# Side-chain changes in a nanobody against a STAS domain-containing protein

The target is a STAS domain-containing protein from Planctomycetaceae.

Target sequence: MTVQQGGILQVYHVGPLCVAGFGGRDILDTFSVKDIRDELLELVRDHDCETLALDLTGVKLIPSGMLGLLASMRDLDIEIHLYNPSDDIRDVLEITKLNQFMQLHDVEIPY

Starting nanobody, numbered sequentially along the chain: QWQLVESGGGLVQAGGSLRLSCTASGFTVGDNVMGWYRQTAGNEREWVAFIFSGNVTIYADSVKGRFTISRDNAKNTVYLQMNSLKPEDTAVYYCAALISDYGENSRYHLYWGQGTPVTVSS

The two are predicted to dock like this:
């Protein structure tokens, strides 16, 4: 079941495991980092999230300002899983050392 | 055009401290990943620290506990406070910025300053 929250995230599941994506859209350049941050924080806080799975299918880049939000999830004891990251996203995660704190997956996600 | 200008390098005795500054133009330091690298002659640049938006910081093991990265968004400036300096810290220090470019060919760019030399004498 998909639950849309705030217009940026497409939420597939909530609870200790939150699953969300962007609907296969390359839209992160059209929103401010603050708006993206607010939606993600609302999702993880409202549902006592322990694991956040983000579907990055269709997303070419994560805004560099958003990388800090993902890094901060470790400080909140939230485990991060990223699905279908682009090659550029994989590269930036290596460059910034964030790949050491996240699980990356290459699987087709039906939605 | 994006620019990064480092300052604050110099000669210091072992056990001493220096504060490096990096002022950015063309983009906002608070919205981007900023960092410091260093390079000794004949070697590749070595990562030192990153600061992310929201003030999350990470450090290389060799400097953890001695160096602190910070920023002042009003001055668009990133700092590296270097304490308990060792001769092994002698290097040219480079400010770096990781910027998302959503143009015709969306990609990340890693930008560098000119470098500021630091010499730690024994």
């Amino acid at each position: 079941m998909t639950v849309q929250q705030g217009g940026i995230l497409q939420v597939y599941h909530v609870g200790p495991l939150c699953v969300a994506g962007f609907g296969g859209r390359d839209i992160l350049d059209t929103f401010s980092v603050k708006d993206i941050r607010d939606e993600l924080l609302e999702l993880v806080r409202d549902h006592d999230c322990e694991t956040l799975a983000l579907d990055l299918t269709g997303v070419k880049l994560i805004p560099s300002g958003m990388l800090g939000l993902l890094a901060s999830m470790r400080d909140l004891d939230i485990e991060i899983h990223l699905y279908n990251p682009s090659d550029d996203i994989r590269d930036v995660l290596e460059i910034t050392k964030l790949n050491q704190f996240m699980q990356l997956h290459d699987v087709e996600i039906p939605y | 055009q994006w620019q990064l200008v480092e300052s604050g390098g110099g000669l210091v005795q072992a056990g001493g401290s220096l504060r490096l500054s990096c002022t950015a133009s063309g983009f906002t330091v608070g919205d981007n990943v900023m960092g410091w690298y260093r390079q000794t002659a004949g070697n590749e640049r070595e990562w030192v620290a990153f600061i992310f938006s929201g003030n999350v910081t990470i450090y290389a093991d060799s400097v953890k506990g001695r160096f602190t990265i910070s920023r002042d968004n009003a001055k668009n400036t990133v700092y590296l406070q270097m304490n308990s300096l060792k001769p092994e810290d002698t290097a040219v220090y480079y400010c770096a910025a990781l910027i998302s470019d959503y143009g015709e060919n969306s990609r990340y760019h890693l930008y560098w300053g000119q470098g500021t030399p630091v010499t730690v004498s024994s």

Every structure and outcome here is a computational prediction, and none has been confirmed by experiment.

1. We begin in the binder's CDR3 with p.Leu98Tyr, replacing a leucine that rests against Val92 on a target helix. Predicted binding is sharply reduced. The variant cannot be placed reliably on the target, perhaps because the ring needs more room than leucine does.

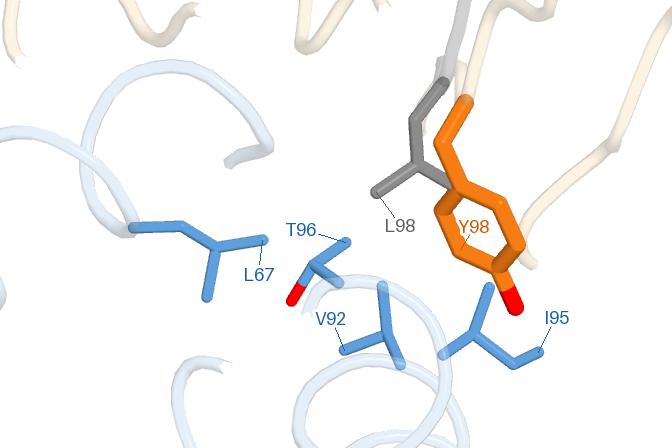
Close-up of p.Leu98Tyr, with the old side chain gray, the new one orange, and target Leu67, Val92, Ile95 and Thr96 blue. These views use one predicted model apiece and draw its polar contacts as dashes; the discussion ignores those that don't recur across predictions.

2. With p.Leu98Trp, the same leucine beside target Val92 becomes tryptophan. This is predicted to be strongly deleterious. Again no reliable complex emerges, suggesting that hydrophobic character cannot make up for excess bulk.

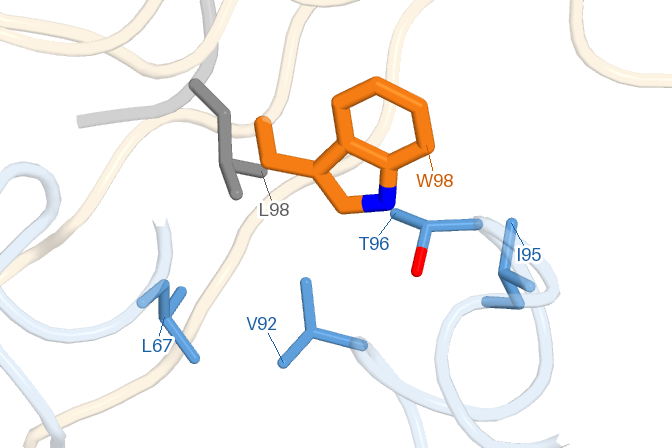
The p.Leu98Trp change beside target Leu67, Val92, Ile95 and Thr96.

3. Further along CDR3, p.Ser106Tyr replaces a serine touching target Lys60 and Leu61. Predicted binding is essentially unchanged, so the starting sequence remains our working design. Tyrosine meets the same residues, apparently gaining nothing from its size.

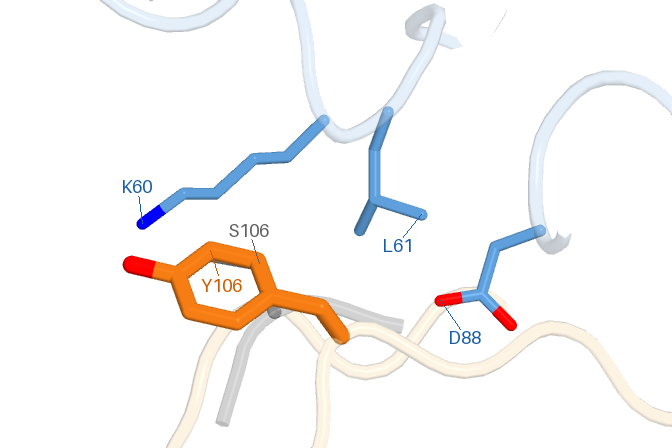
The p.Ser106Tyr change with target Lys60, Leu61 and Asp88.

4. Next comes p.Ser100Glu, at a CDR3 serine that hydrogen bonds to the backbone of target Ser64. Predicted binding is improved, and this becomes the working design. Glutamate keeps that bond, adds one to the Ser64 side chain and lies against target Pro63 and Ser64, although binder Tyr102 loses its bond to the target Leu61 backbone. A longer polar side chain may suit the start of this helix.

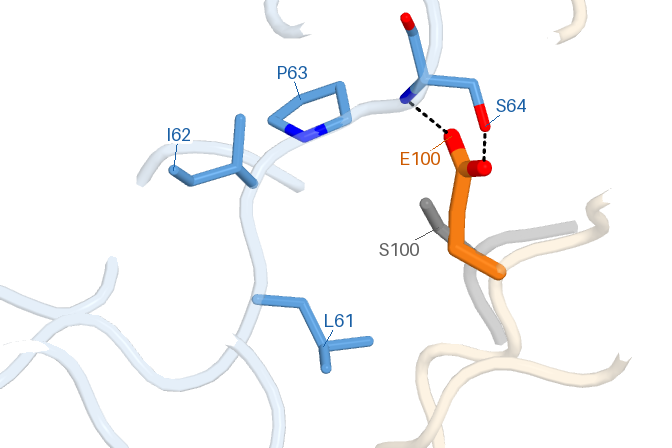
The p.Ser100Glu change along target Leu61, Ile62, Pro63 and Ser64.

5. In CDR2, p.Ile58Asn replaces an isoleucine leaning on target Lys97. The change is predicted to be neutral and is not kept. Asparagine only grazes target Thr96, Lys97 and Phe101, so close packing here seems to contribute little.

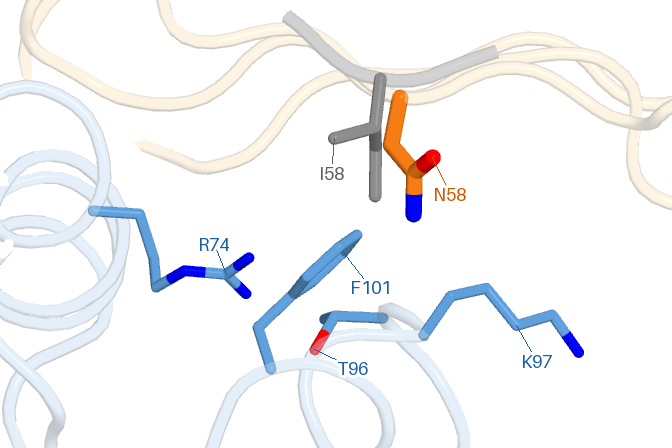
The p.Ile58Asn change near target Arg74, Thr96, Lys97 and Phe101.

6. Now p.Glu100Thr shortens the side chain that contacts target Pro63 and bonds to Ser64. Predicted binding is reduced. Threonine touches target Leu61 and holds the Ser64 backbone bond but loses the side-chain bond, while binder Tyr102 trades target Leu61 for Leu28. Threonine may lack the necessary reach.

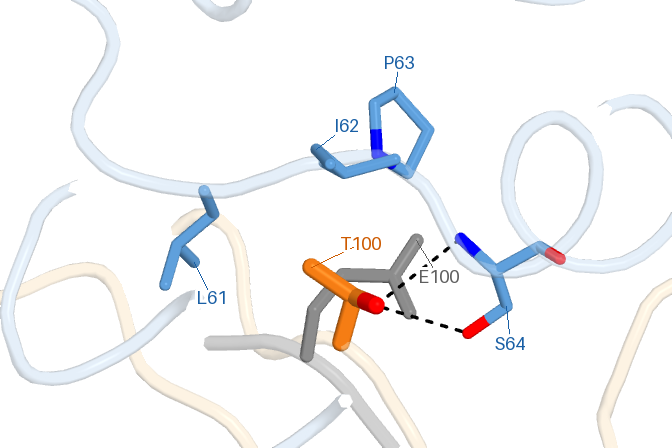
The p.Glu100Thr change along target Leu61, Ile62, Pro63 and Ser64.

7. With p.Leu98Asn, the leucine against target Val92 becomes a polar residue of similar size. This is predicted to be deleterious. Asparagine scarcely reaches target Ser64 and Val92, and new contacts from binder Val33 to target Thr96 and binder Leu110 to target Ile95 do not compensate. An amide probably matches this nonpolar surface poorly.

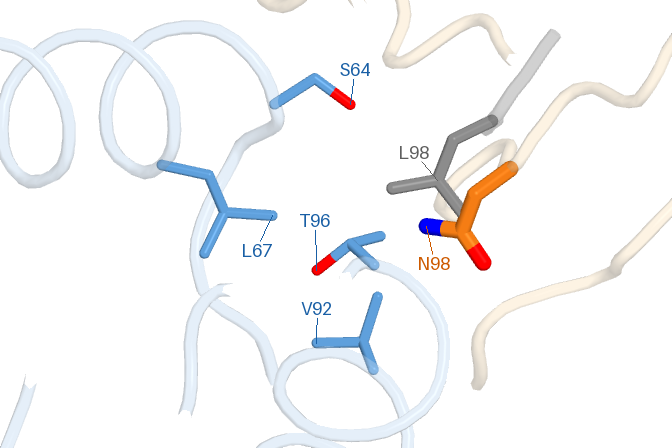
The p.Leu98Asn change among target Ser64, Leu67, Val92 and Thr96.

8. Consider p.Tyr108Leu in CDR3. The tyrosine lies across target Leu61, Asp88 and Val92 and hydrogen bonds to the Ile62 backbone. Predicted binding is reduced. Leucine retains only Val92, and several other contacts lapse, including that of binder Leu98 with the same valine. The smaller side chain seems unable to span this patch.

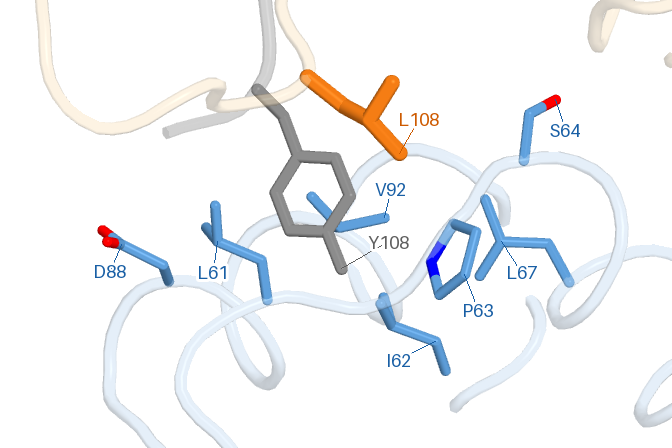
The p.Tyr108Leu change with target residues including Leu61, Ile62, Asp88 and Val92.

9. Back in CDR2, p.Ser53Tyr replaces a serine bonded to the backbone of target Gly65. Predicted binding is about unchanged, and serine stays. Tyrosine gives up the bond and reaches target Arg37, possibly an even exchange.

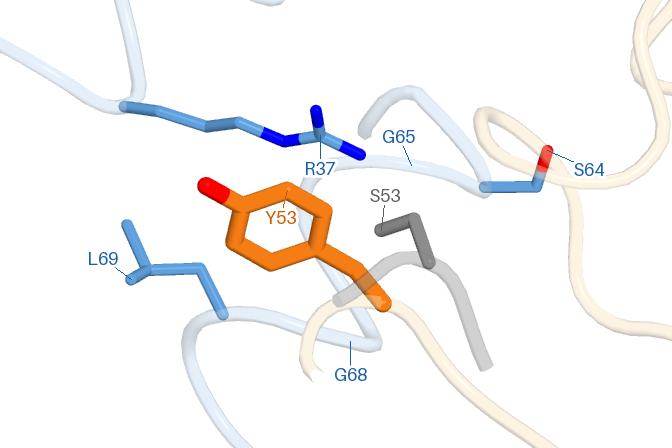
The p.Ser53Tyr change near target Arg37, Ser64, Gly65, Gly68 and Leu69.

10. We return to p.Leu98Trp, now with Glu100 in the binder and the leucine still against target Val92. Predicted binding is greatly reduced. No dependable arrangement is found, so the apparent size limit persists in this background.

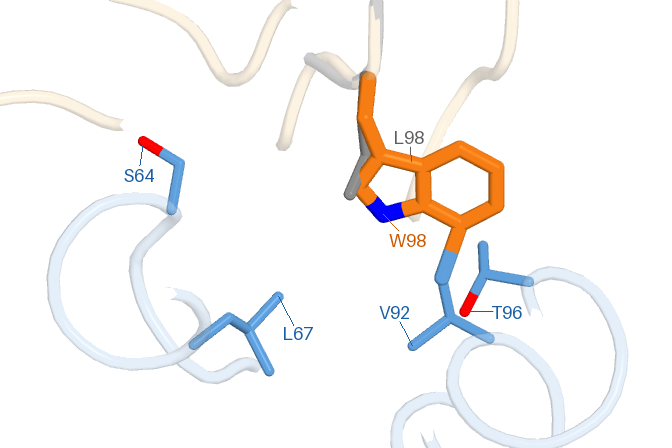
The p.Leu98Trp change among target Ser64, Leu67, Val92 and Thr96.

11. The variant p.Tyr108Phe removes the hydroxyl from the tyrosine that bonds to target Ile62 and covers Leu61, Asp88 and Val92. It is predicted to be neutral and is not adopted. Phenylalanine keeps target Leu61 and Val92 without the bond. Set beside the leucine variant, this suggests that the ring matters more than the hydroxyl.

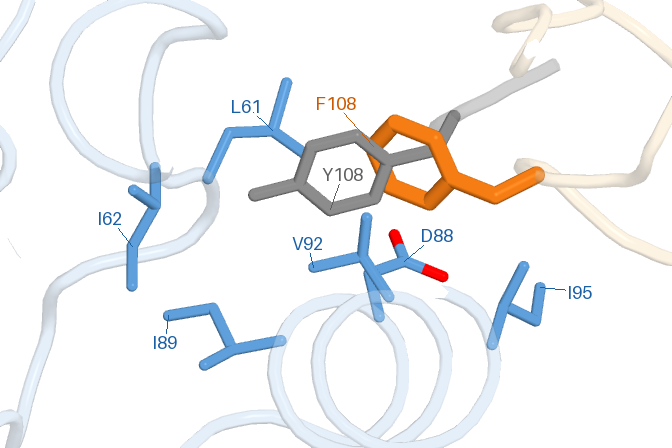
The p.Tyr108Phe change with target residues including Leu61, Ile62, Asp88 and Val92.

12. With p.Gly103Tyr, we alter a CDR3 glycine that has no consistent target contact. Predicted binding is improved, and the change joins the working design. Tyrosine has no consistent partner either. Binder Leu98 gains target Thr96 and binder Leu110 gains target Ile95, while binder Glu100 loses its Pro63 contact and Ser64 bonds. Replacing a flexible glycine may reshape the loop, but no direct contact explains the gain.

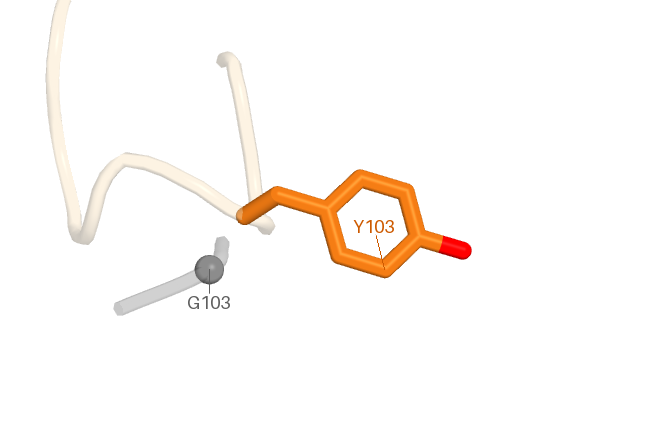
The p.Gly103Tyr change, with the old binder laid onto the new pose and no target residue close enough to draw.

13. In CDR2, p.Gly54Pro replaces another glycine without a lasting target partner. The change is predicted to be neutral and is left behind. Proline makes no lasting contact either, and its rigidity appears to be tolerated.

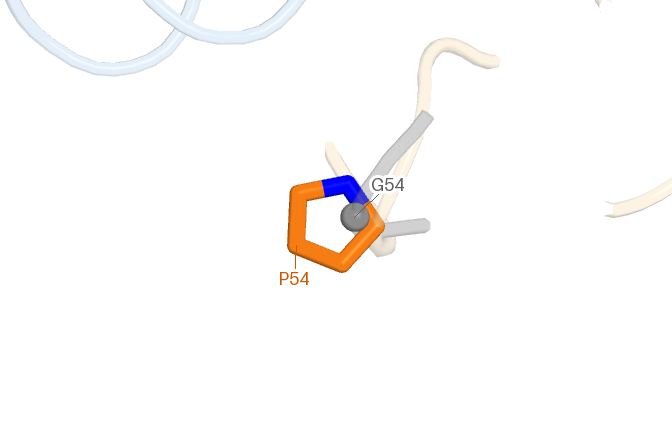
The p.Gly54Pro change, with no target residue near enough to show.

14. Nearby, p.Phe52Ile replaces a CDR2 ring that lies against target Leu67, Gly68, Ala71, Thr96 and Leu98. Predicted binding is severely reduced, and the variant has no trustworthy placement. Small glycine and alanine residues on the target helix probably leave a shallow seat that suits a flat ring better than a branched chain.

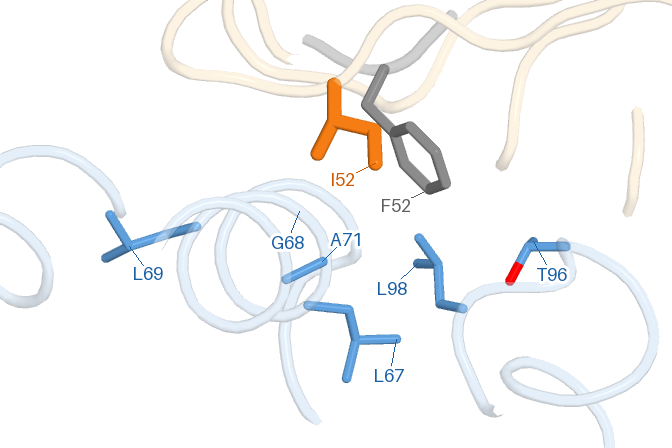
The p.Phe52Ile change against target Leu67, Gly68, Leu69, Ala71, Thr96 and Leu98.

15. In CDR1, p.Val33Leu lengthens a valine that just brushes target Leu67 and Thr96. This is predicted to be deleterious. The binder shifts, and the leucine's backbone bonds to target Ser64. Other contacts form too, but binder Phe50 loses target Ile95 and Lys97, and binder Phe52 loses target Ala71. The extra length may push these rings out of position.

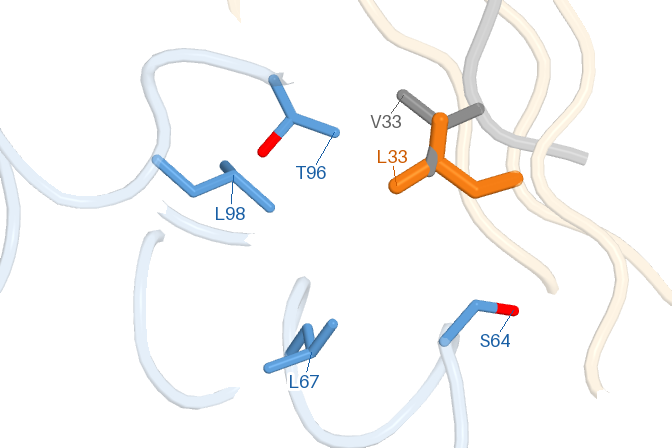
The p.Val33Leu change near target Ser64, Leu67, Thr96 and Leu98.

16. With p.Phe52Gly, the side chain spanning target Leu67, Gly68, Ala71, Thr96 and Leu98 is removed altogether. The change is predicted to be strongly deleterious. Glycine holds no stable contact, and the binder moves, bringing its framework Tyr37 and Trp47 to target Thr96 and Phe101, respectively. Both replacements point to Phe52 as an anchor.

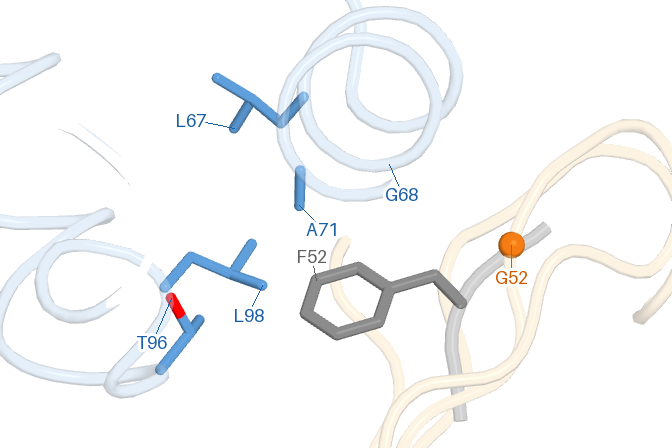
The p.Phe52Gly change opposite target Leu67, Gly68, Ala71, Thr96 and Leu98.

17. Next, p.Tyr108Thr replaces the tyrosine that now touches target Asp88 and Val92 and bonds to the Ile62 backbone. Predicted binding is reduced. Threonine keeps Val92 and bonds to Asp88 through both backbone and side chain, and binder Glu100 regains its bonds to target Ser64. These hydrogen bonds apparently cannot substitute for the ring.

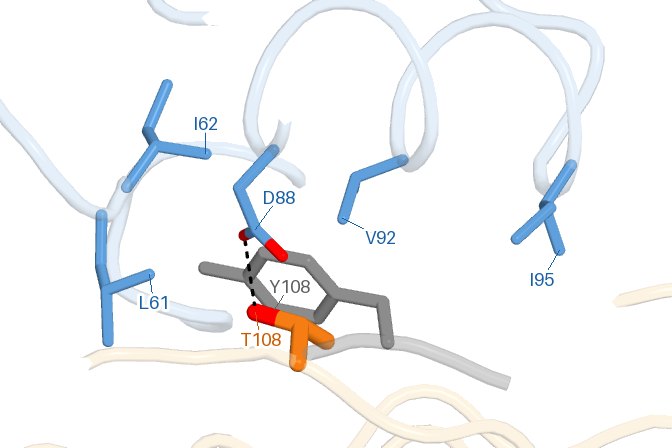
The p.Tyr108Thr change with target Leu61, Ile62, Asp88, Val92 and Ile95.

18. The variant p.Glu100Ile replaces a glutamate that has no persistent target contact in the current working design. It is predicted to be deleterious. Isoleucine meets target Pro63, but binder Leu98 and Leu110 lose target Thr96 and Ile95, respectively. Like threonine, isoleucine branches close to the backbone, which may alter how CDR3 sits.

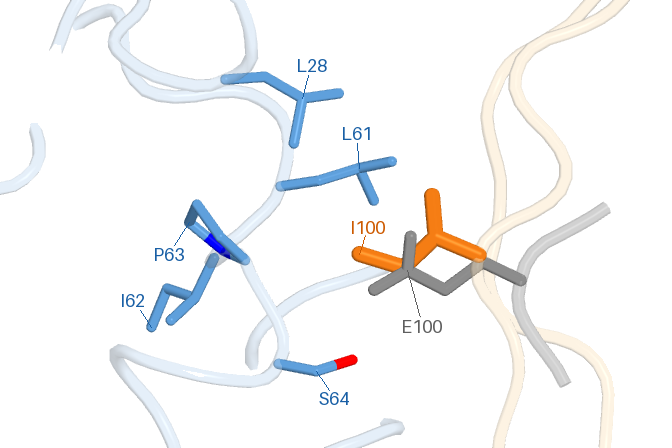
The p.Glu100Ile change near target Leu28, Leu61, Ile62, Pro63 and Ser64.

19. In CDR2, p.Phe50Asn replaces a ring resting on target Ile95, Thr96 and Lys97. Predicted binding is improved, and the change is kept. Asparagine gives up that packing and hydrogen bonds to the target Thr96 backbone, while binder Tyr108 loses its bond to target Ile62. Helix ends often expose backbone carbonyls, which may be why a small amide suits this spot.

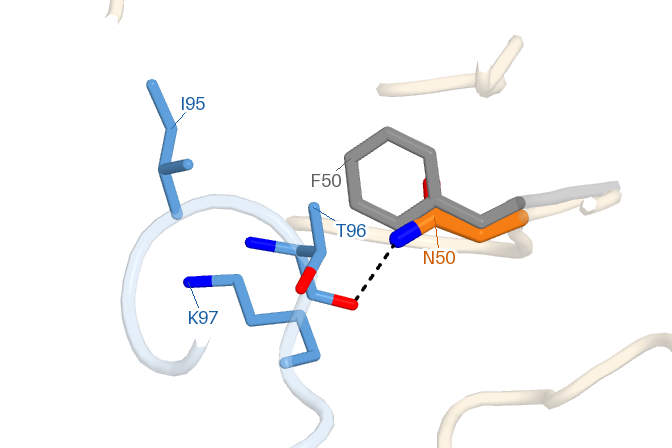
The p.Phe50Asn change beside target Ile95, Thr96 and Lys97.

The best design overall carries p.Phe50Asn + p.Ser100Glu + p.Gly103Tyr, and its predicted binding is greatly improved over the start.

Final sequence: QWQLVESGGGLVQAGGSLRLSCTASGFTVGDNVMGWYRQTAGNEREWVANIFSGNVTIYADSVKGRFTISRDNAKNTVYLQMNSLKPEDTAVYYCAALIEDYYENSRYHLYWGQGTPVTVSS

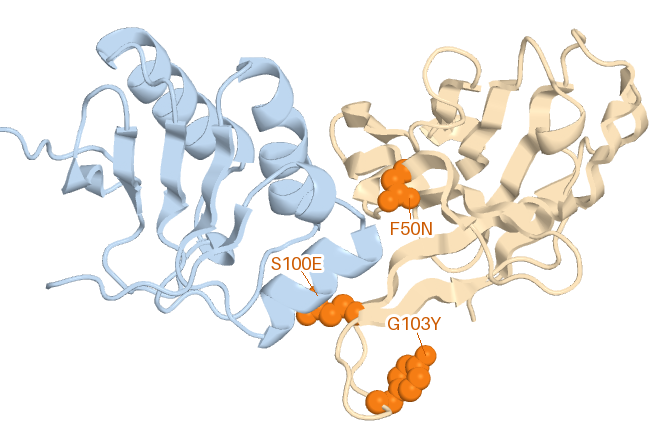
The whole final complex, with the target pale blue, the binder pale orange and the side chains that differ from the start as orange spheres.

So what does this target want? In the confidently modelled final complex, the binder covers a largely helical, nonpolar surface. The predictions favor a flat ring at binder position 52, bridging target Leu67, Gly68 and Ala71 to Thr96 and Leu98. They favor a medium-sized aliphatic side chain, leucine, at binder position 98, against target Val92, Ile95 and Thr96. At binder position 108, either tyrosine or phenylalanine serves over target Val92.

Around this core, the predictions prefer a binder with compact Val33, with Asn50 bonding to the target backbone, and with Glu100 and Tyr103, which may act through the shape of CDR3. Binder Arg107 also forms a modelled salt bridge with target Asp88, though no variant tests it. Binder positions 53, 54, 58 and 106 each tolerate the one replacement tried.

The predictions argue against bulky rings or a polar amide at binder position 98, losing the ring at 52 or 108, lengthening 33, and side chains that branch near the backbone at 100. They favor keeping the fitted core intact, since added hydrogen bonds alone do not ensure better predicted binding.